Q: The target is the HTH-type transcriptional regulator TrpI from Alphaproteobacteria, possibly just one domain of it: MAVAPPRPKGPPLNALRAFEAAARLGSFSLAALELNVSPGAVAQHVKAIELWAGASLFERHAQGVRLNQIGERVLPDFEAAFDLLADASRKLRLAAAPSEIRIAALPSVAQLWLSPRLPKIRRVIP

The starting binder is this nanobody: QVQLQESGGGLVQAGGSLRLSCAASGSIDDDDLMGWYRQAPGKQREFVAISIVGRTDYAGSVKGRFTISRDNAKNTVYLQMNSLEPEDTAVYYCNVEEFFGGYWGQGTQVTVSA

Structure prediction before any mutation:
């Protein structure tokens, strides 16, 4: 779908994704593996976000990279945003699926067997 | 769909200068990441310079000699290359990354003779 001009643009989405992955995983190498790109590509995208923001988001560290105060402040918002995008994608796939697939995804057998037992299970298993 | 065309490459003697241009077919704005990369024969493509929101960064090997700039009226990104060395010989590629995608040009050859 084409991007509509009225919505405010941000920095490149790939740069935001690289920042979120590197911050969450604590490692440019682990982020590169998750995103299926080179560690150099992650580093470049992180640099782009820092240039865009006008501030560093990571600190130099003897054993890798660590978020600074600004990075720590914003990371939860980016994690939530990418989680919402993933959830929206899942809902789209469910809405597009044939009705029998949606029914098969219901835990109906577990529901029927488990429902009358839930109060007893809750009391025994805290 | 932005298309990028590099120009300005060529043969130059060591110590000389070249200015590369990268013309974009569509509008470029401040939030777009503009970049120059290069690839020497048998080597991987390497970072040269980037610019976003009026801020820049350079590879250490070119810092002080190369300058990235742009002309918004012409939708063009430039790389001014001064004090060229034989080690700068490579195909130079322009890259633009906007919010939803990234684009590369086809490259322009720069050859620096001793």
């Amino acid at each position: 779908m084409a991007v509509a001009p009225p919505r405010p643009k941000g920095p490149p989405l790939n740069a935001l994704r690289a920042f979120e992955a590197a911050a969450r995983l604590g490692s440019f190498s682990l982020a590169a593996l998750e995103l299926n790109v080179s560690p150099g590509a992650v580093a470049q995208h992180v640099k782009a976000i820092e240039l865009w923001a006008g501030a560093s988001l990571f600190e130099r560290h003897a054993q890798g990279v660590r978020l600074n105060q600004i990075g720590e402040r914003v990371l939860p918002d980016f994690e939530a945003a990418f989680d919402l995008l993933a959830d929206a994608s899942r809902k789209l796939r469910l809405a597009a699926a044939p009705s029998e697939i949606r029914i098969a995804a219901l835990p109906s057998v577990a529901q029927l067997w488990l429902s009358p037992r839930l109060p007893k299970i809750r009391r025994v298993i805290p | 769909q932005v298309q990028l065309q590099e120009s300005g490459g060529g043969l130059v003697q060591a110590g000389g200068s070249l200015r590369l241009s990268c013309a974009a077919s569509g509008s470029i704005d401040d939030d777009d990441l503009m970049g120059w990369y290069r690839q020497a024969p048998g080597k991987q493509r390497e970072f040269v310079a980037i610019s976003i929101v009026g801020r820049t960064d350079y590879a250490g090997s070119v810092k002080g000699r190369f300058t990235i700039s742009r002309d918004n009226a012409k939708n063009t990104v430039y790389l001014q290359m001064n004090s060229l060395e034989p080690e700068d010989t490579a195909v130079y590629y322009c890259n633009v990354e906007e919010f939803f995608g990234g684009y590369w040009g086809q490259g322009t050859q720069v050859t620096v003779s001793a």

Where do they meet?

A: The site spans target residues K9 to L16, a loop running into a helix, and the mostly helical stretch from Q44 to G54. The nanobody faces it with all three CDR loops and framework residue F47. Numbering is sequential along each chain and follows no antibody scheme. All structures and binding effects here are computed, not measured.

Q: Each variant is compared with the template, the best design so far. What does F99W do in CDR3?

A: Predicted binding is weaker. Tryptophan keeps phenylalanine's contacts with target G10 and L13, including a backbone hydrogen bond to L13, and also reaches L16. However, binder E97 trades its hydrogen bond to target H45 for one to N14, which may outweigh the added packing.

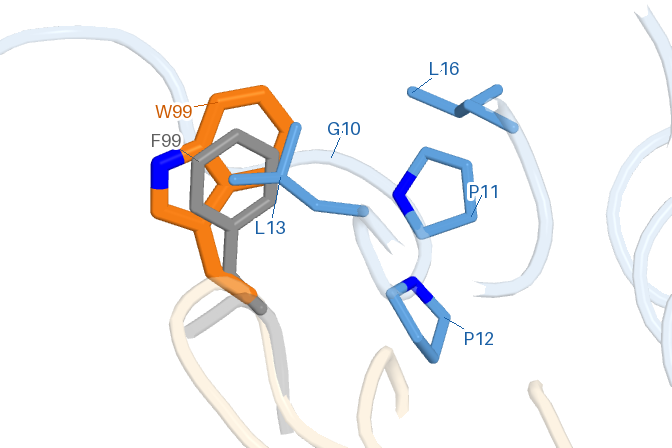
F99W beside target G10, L13 and L16, with the old side chain gray, the new one orange and the target blue. In every panel, a dashed line is a polar contact in that particular model; the text counts only contacts that most of the models share.

Q: And V53A, in CDR2?

A: Computed binding goes up, and this becomes the template. Alanine still touches target W52, while binder I52 gains contact with target A48. The smaller side chain may let the loop settle against the helix.

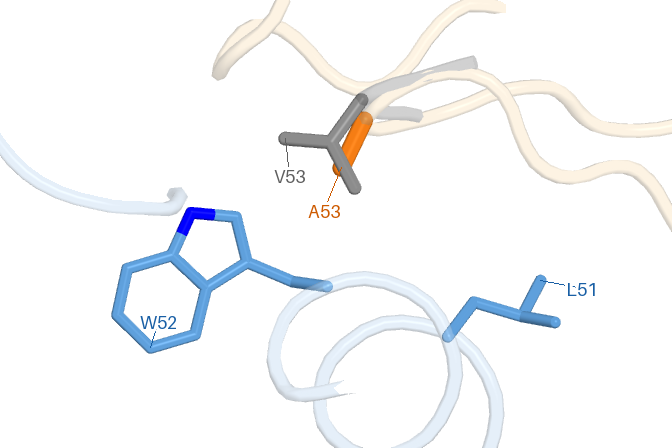
V53A beside target L51 and W52.

Q: What about F99W on this template?

A: It underperforms in silico again. The larger ring reaches target L16, but binder E97 loses both its packing and its hydrogen bond with target H45, a plausible cost.

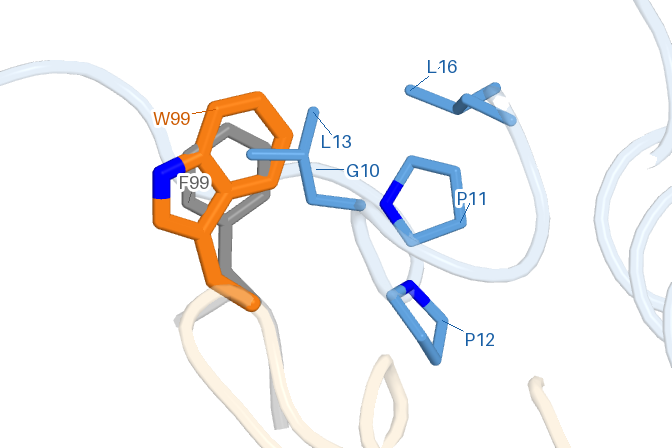
F99W with target G10, L13 and L16.

Q: How does F99L fare?

A: Predicted binding is much weaker. Leucine holds on to target L13 but leaves G10, and binder E97 again loses target H45. Binder D32 gains a salt bridge to target K9 and binder F100 meets target L13, but apparently these cannot compensate.

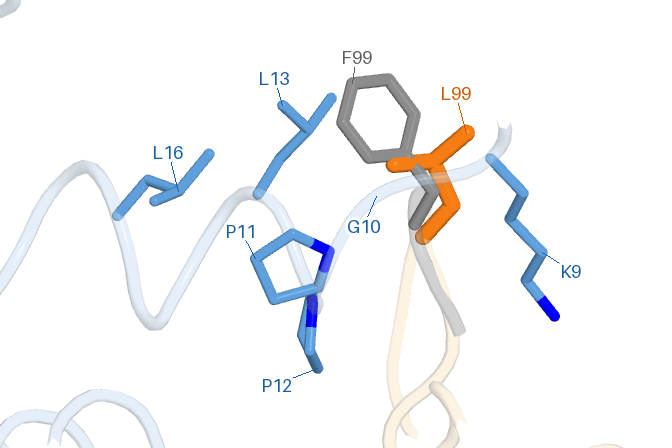
F99L with target K9 through L13, and L16.

Q: What happens next door, with F100L?

A: Computed binding goes down. Neither side chain has a lasting contact with the target, so the effect is probably indirect, perhaps through the shape of CDR3. Binder E97 comes away from target H45, while binder D32 pairs with target K9.

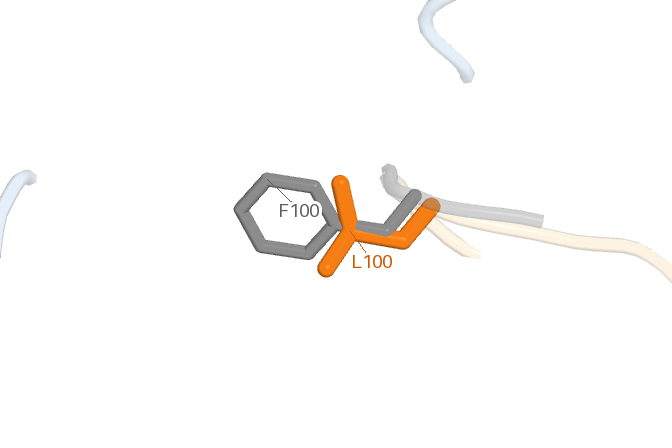
F100L, with no target residue near enough to be drawn.

Q: And F99I?

A: It underperforms in silico by a wide margin. Isoleucine keeps target L13 and touches K9 instead of G10, while binder D32 and E97 gain polar contacts with target K9 and N14, respectively. Both aliphatic replacements lose G10, suggesting that a flat aromatic ring lies better against this glycine's backbone.

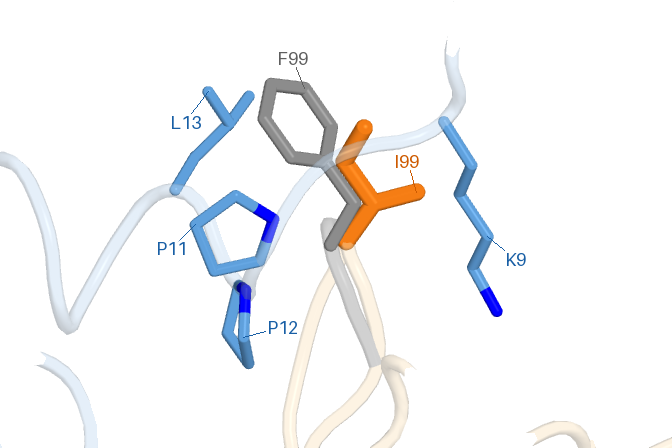
F99I with target K9, P12 and L13, the old binder laid onto the new pose.

Q: What does E98Q+F99W+G102N do?

A: Predicted binding is stronger, and all three mutations join the template. W99 adds target L16 to its G10 and L13 contacts, and this time binder E97 keeps target H45. Binder position 98 only grazes target P12 and L13, before and after, and position 102 makes no stable contact. One or both may help the loop accommodate tryptophan, but no single mutation can take the credit.

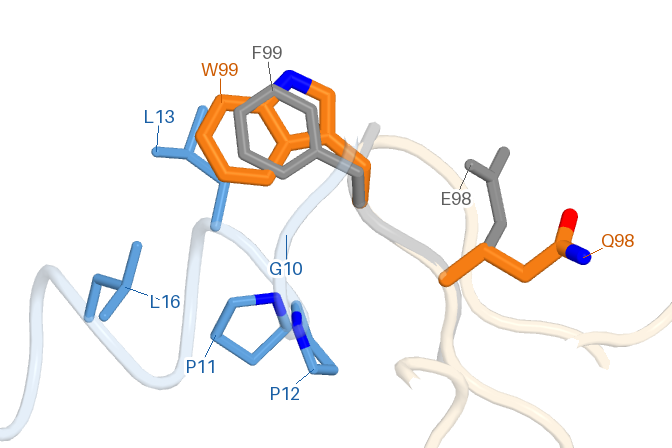
F99W and E98Q near target G10, P12, L13 and L16.

Q: Back in CDR2, how about R55W?

A: Computed binding goes down sharply. Arginine hydrogen-bonds to the backbone of target L51 and W52 and rests against L51 and G54, whereas tryptophan retains only the L51 packing. The end of a helix exposes backbone carbonyls, which likely suit arginine's positive charge and several hydrogen-bond donors.

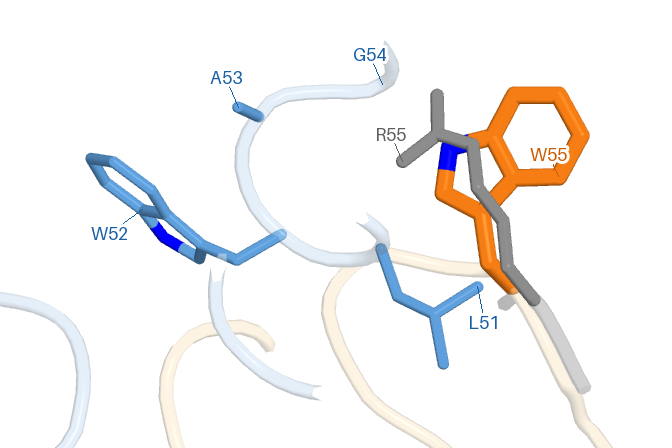
R55W beside target L51 through G54.

Q: And T56S?

A: Predicted binding is essentially unchanged, so the template keeps T56. Both threonine and serine merely brush target L51, and the lost methyl group seems to matter little.

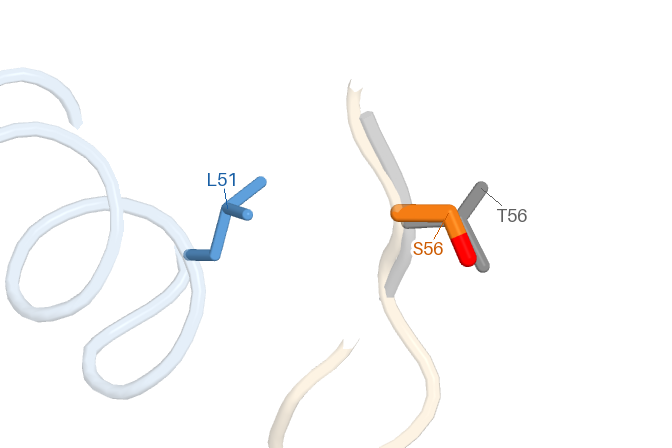
T56S next to target L51.

Q: What comes of I50L+I52R+R55K?

A: Predicted binding is far weaker. In the template, all three positions touch target L51, and binder I52 also meets target A48 and W52. The variant has no reliable pose, so its contacts are unknown. Placing a charged arginine on that hydrophobic patch is one possible cause, though the mutations cannot be separated.

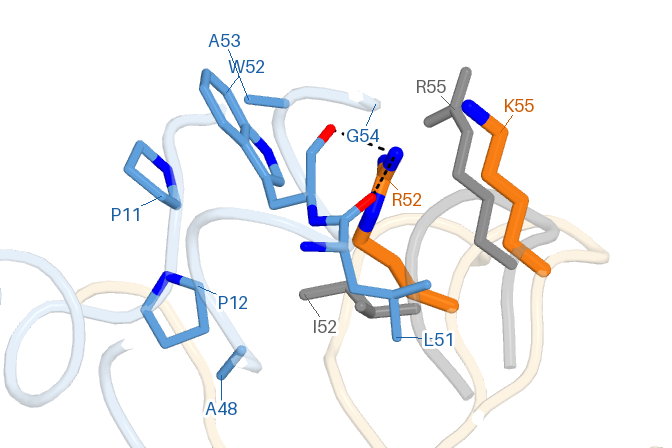
I52R and R55K with target A48, L51, W52 and G54.

Q: How does D31N+L33V+I50N compare?

A: It greatly underperforms in silico and cannot be placed with confidence. In the template's CDR1, D31 touches target G10 and hydrogen-bonds to target W52, while L33 lies against target P12 and A48. Shortening L33 and putting a polar residue at position 50, opposite target L51, could both erode hydrophobic packing.

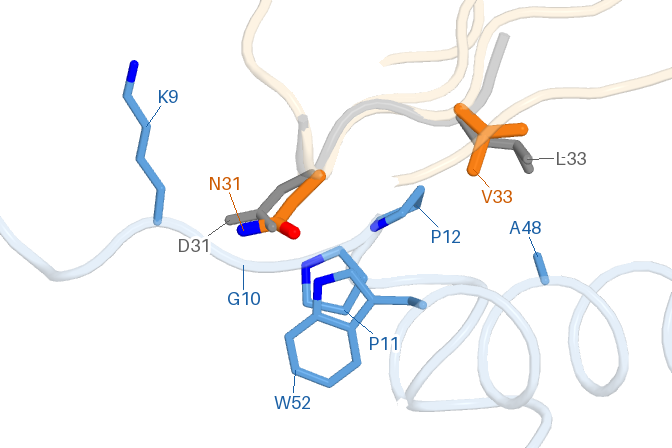
D31N and L33V laid onto the earlier design's pose, near target G10, P12, A48 and W52.

Q: What about I52D?

A: Computed binding goes down steeply, and no dependable pose emerges. Isoleucine sits among target A48, L51 and W52. Aspartate would have to shed water there with no positive partner among them, which is probably costly.

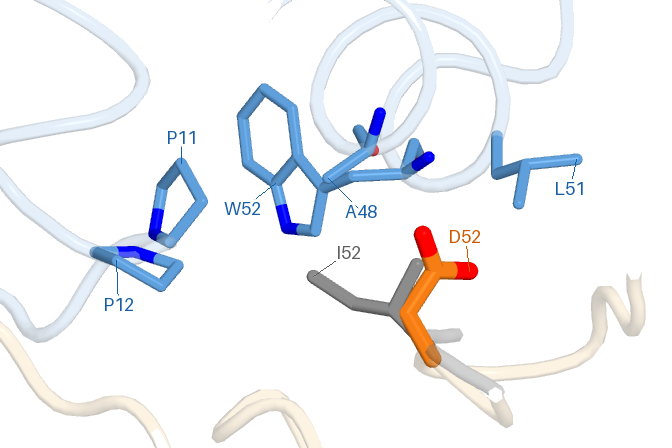
I52D laid onto the earlier design's pose, beside target A48, L51 and W52.

Q: And D31Y?

A: Predicted binding is weaker. Tyrosine spreads over target K9, G10 and W52, and binder F100 picks up target L13, but the hydrogen bond to W52 disappears. That bond may be worth more than the extra packing.

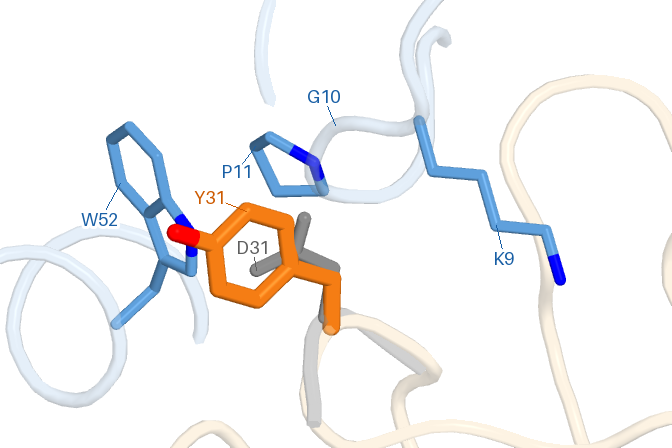
D31Y with target K9, G10 and W52.

Q: How does D31N do by itself?

A: It performs about the same in silico, and D31 stays in the template. Asparagine preserves the target G10 contact and the hydrogen bond to target W52, while binder Y37 and F100 newly touch target Q44 and L13, respectively. The negative charge looks dispensable, which points toward L33V, I50N or the combination to explain the earlier triple variant.

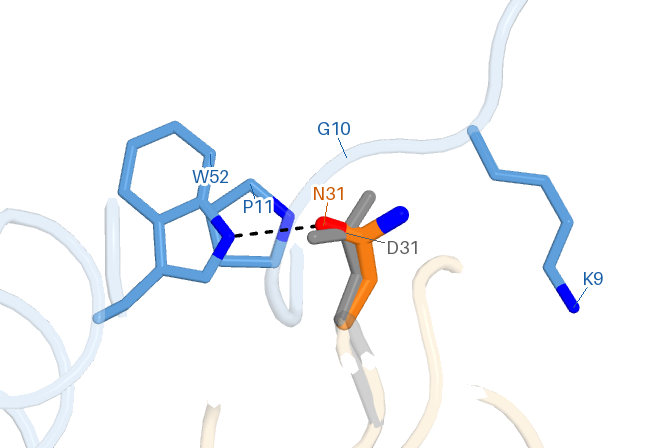
D31N with target K9, G10 and W52.

Q: What is the effect of L33M+R55Q+E97S?

A: Computed binding goes down a long way. M33 hardly reaches target P12 and A48. Q55 keeps target L51 but loses G54 and the backbone hydrogen bonds, and S97 keeps target P12 but loses H45. Contact with target A48 also shifts from binder I52 to I50. All three loops give something up, so the blame cannot be assigned to one.

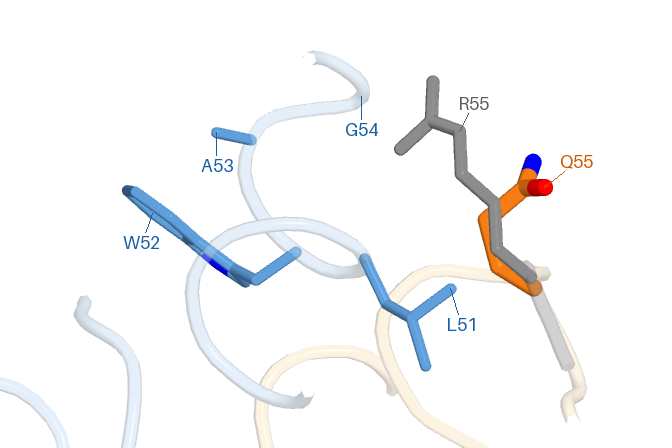
R55Q beside target L51 through G54.

Q: And I50V+I52V+E97H?

A: Predicted binding is much weaker, with a pose too uncertain to read. The valines shorten two side chains that cover target L51, and histidine replaces the hydrogen-bond partner of target H45. Any of these could contribute.

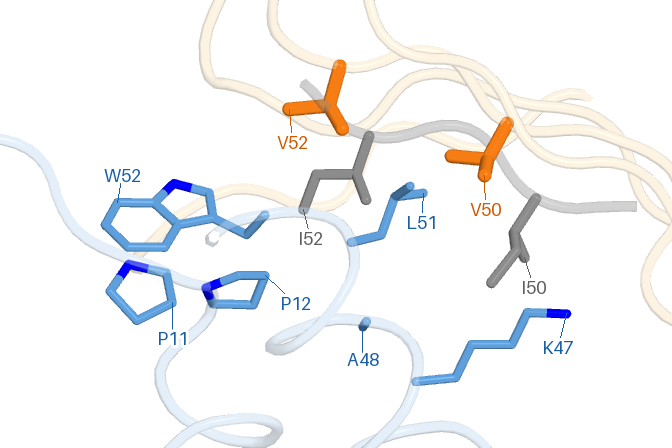
I52V and I50V near target K47, A48, L51 and W52.

Q: How about D31F+I50F+A53M?

A: This variant underperforms in silico. F31 touches target K9, G10 and W52 but cannot make aspartate's hydrogen bond. F50 extends from target L51 to K47 and A48, and M53 stays on target W52. Meanwhile, binder I52 loses target A48 and binder R55 loses its bond to the target W52 backbone, so the added bulk may displace useful contacts.

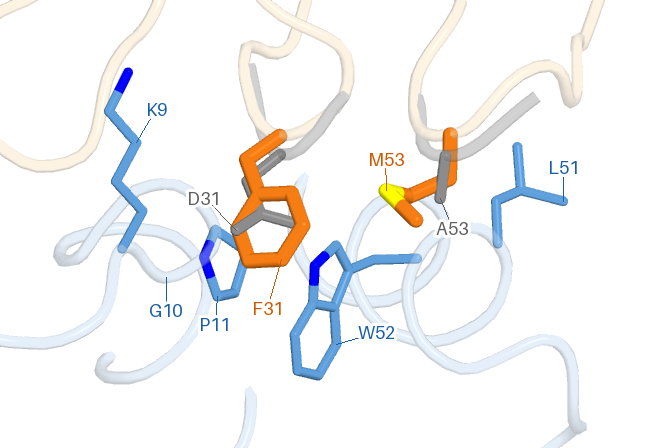
D31F and A53M with target K9, G10, L51 and W52.

Q: What does I52V do alone?

A: Computed binding goes down sharply. Valine still touches target L51 and W52 but no longer A48, and binder F47 loses target Q44. Since valine is also hydrophobic and just one carbon smaller, reach seems to matter here as well. This mutation could account for much of the loss with I50V+I52V+E97H.

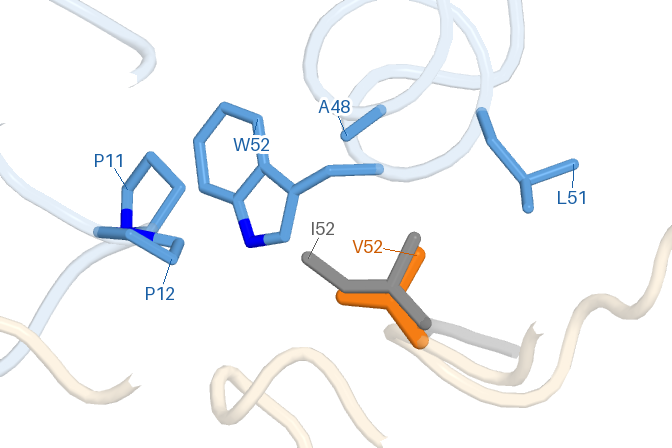
I52V beside target A48, L51 and W52.

Q: Which design is best overall?

A: The one carrying V53A+E98Q+F99W+G102N. Its predicted binding is much stronger than the starting nanobody's, and its interface is modelled with moderate confidence. Its sequence is: QVQLQESGGGLVQAGGSLRLSCAASGSIDDDDLMGWYRQAPGKQREFVAISIAGRTDYAGSVKGRFTISRDNAKNTVYLQMNSLEPEDTAVYYCNVEQWFGNYWGQGTQVTVSA

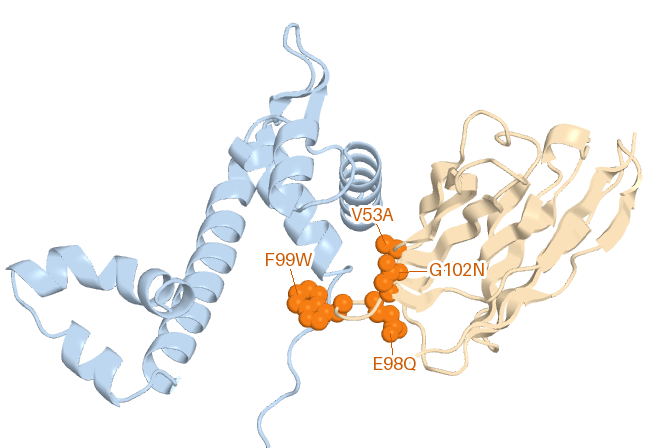
The whole final complex, with the target pale blue, the binder pale orange and side chains that differ from the start as orange spheres.

Q: So what does this target want from a binder?

A: The predictions favor closely fitted hydrophobic packing on target A48, L51 and W52. Binder I52 is central, flanked by L33 and I50, and alanine does better than valine at position 53. Binder F47 and D57 extend the interface to target Q44 and K47, though no variant tests them.

Around that patch, they favor hydrogen bonds: aspartate or asparagine at binder position 31 for target W52, arginine at 55 for the backbone at the helix end, and probably glutamate at 97 for target H45. At binder position 99 they prefer an aromatic ring across target G10 and L13. Tryptophan there comes out ahead only alongside E98Q+G102N, with the H45 bond intact.

They disfavor aspartate or a shorter side chain at binder position 52, aliphatic residues at 99, leucine at 100, and bulky rings that replace the hydrogen bonds at 31 or 55.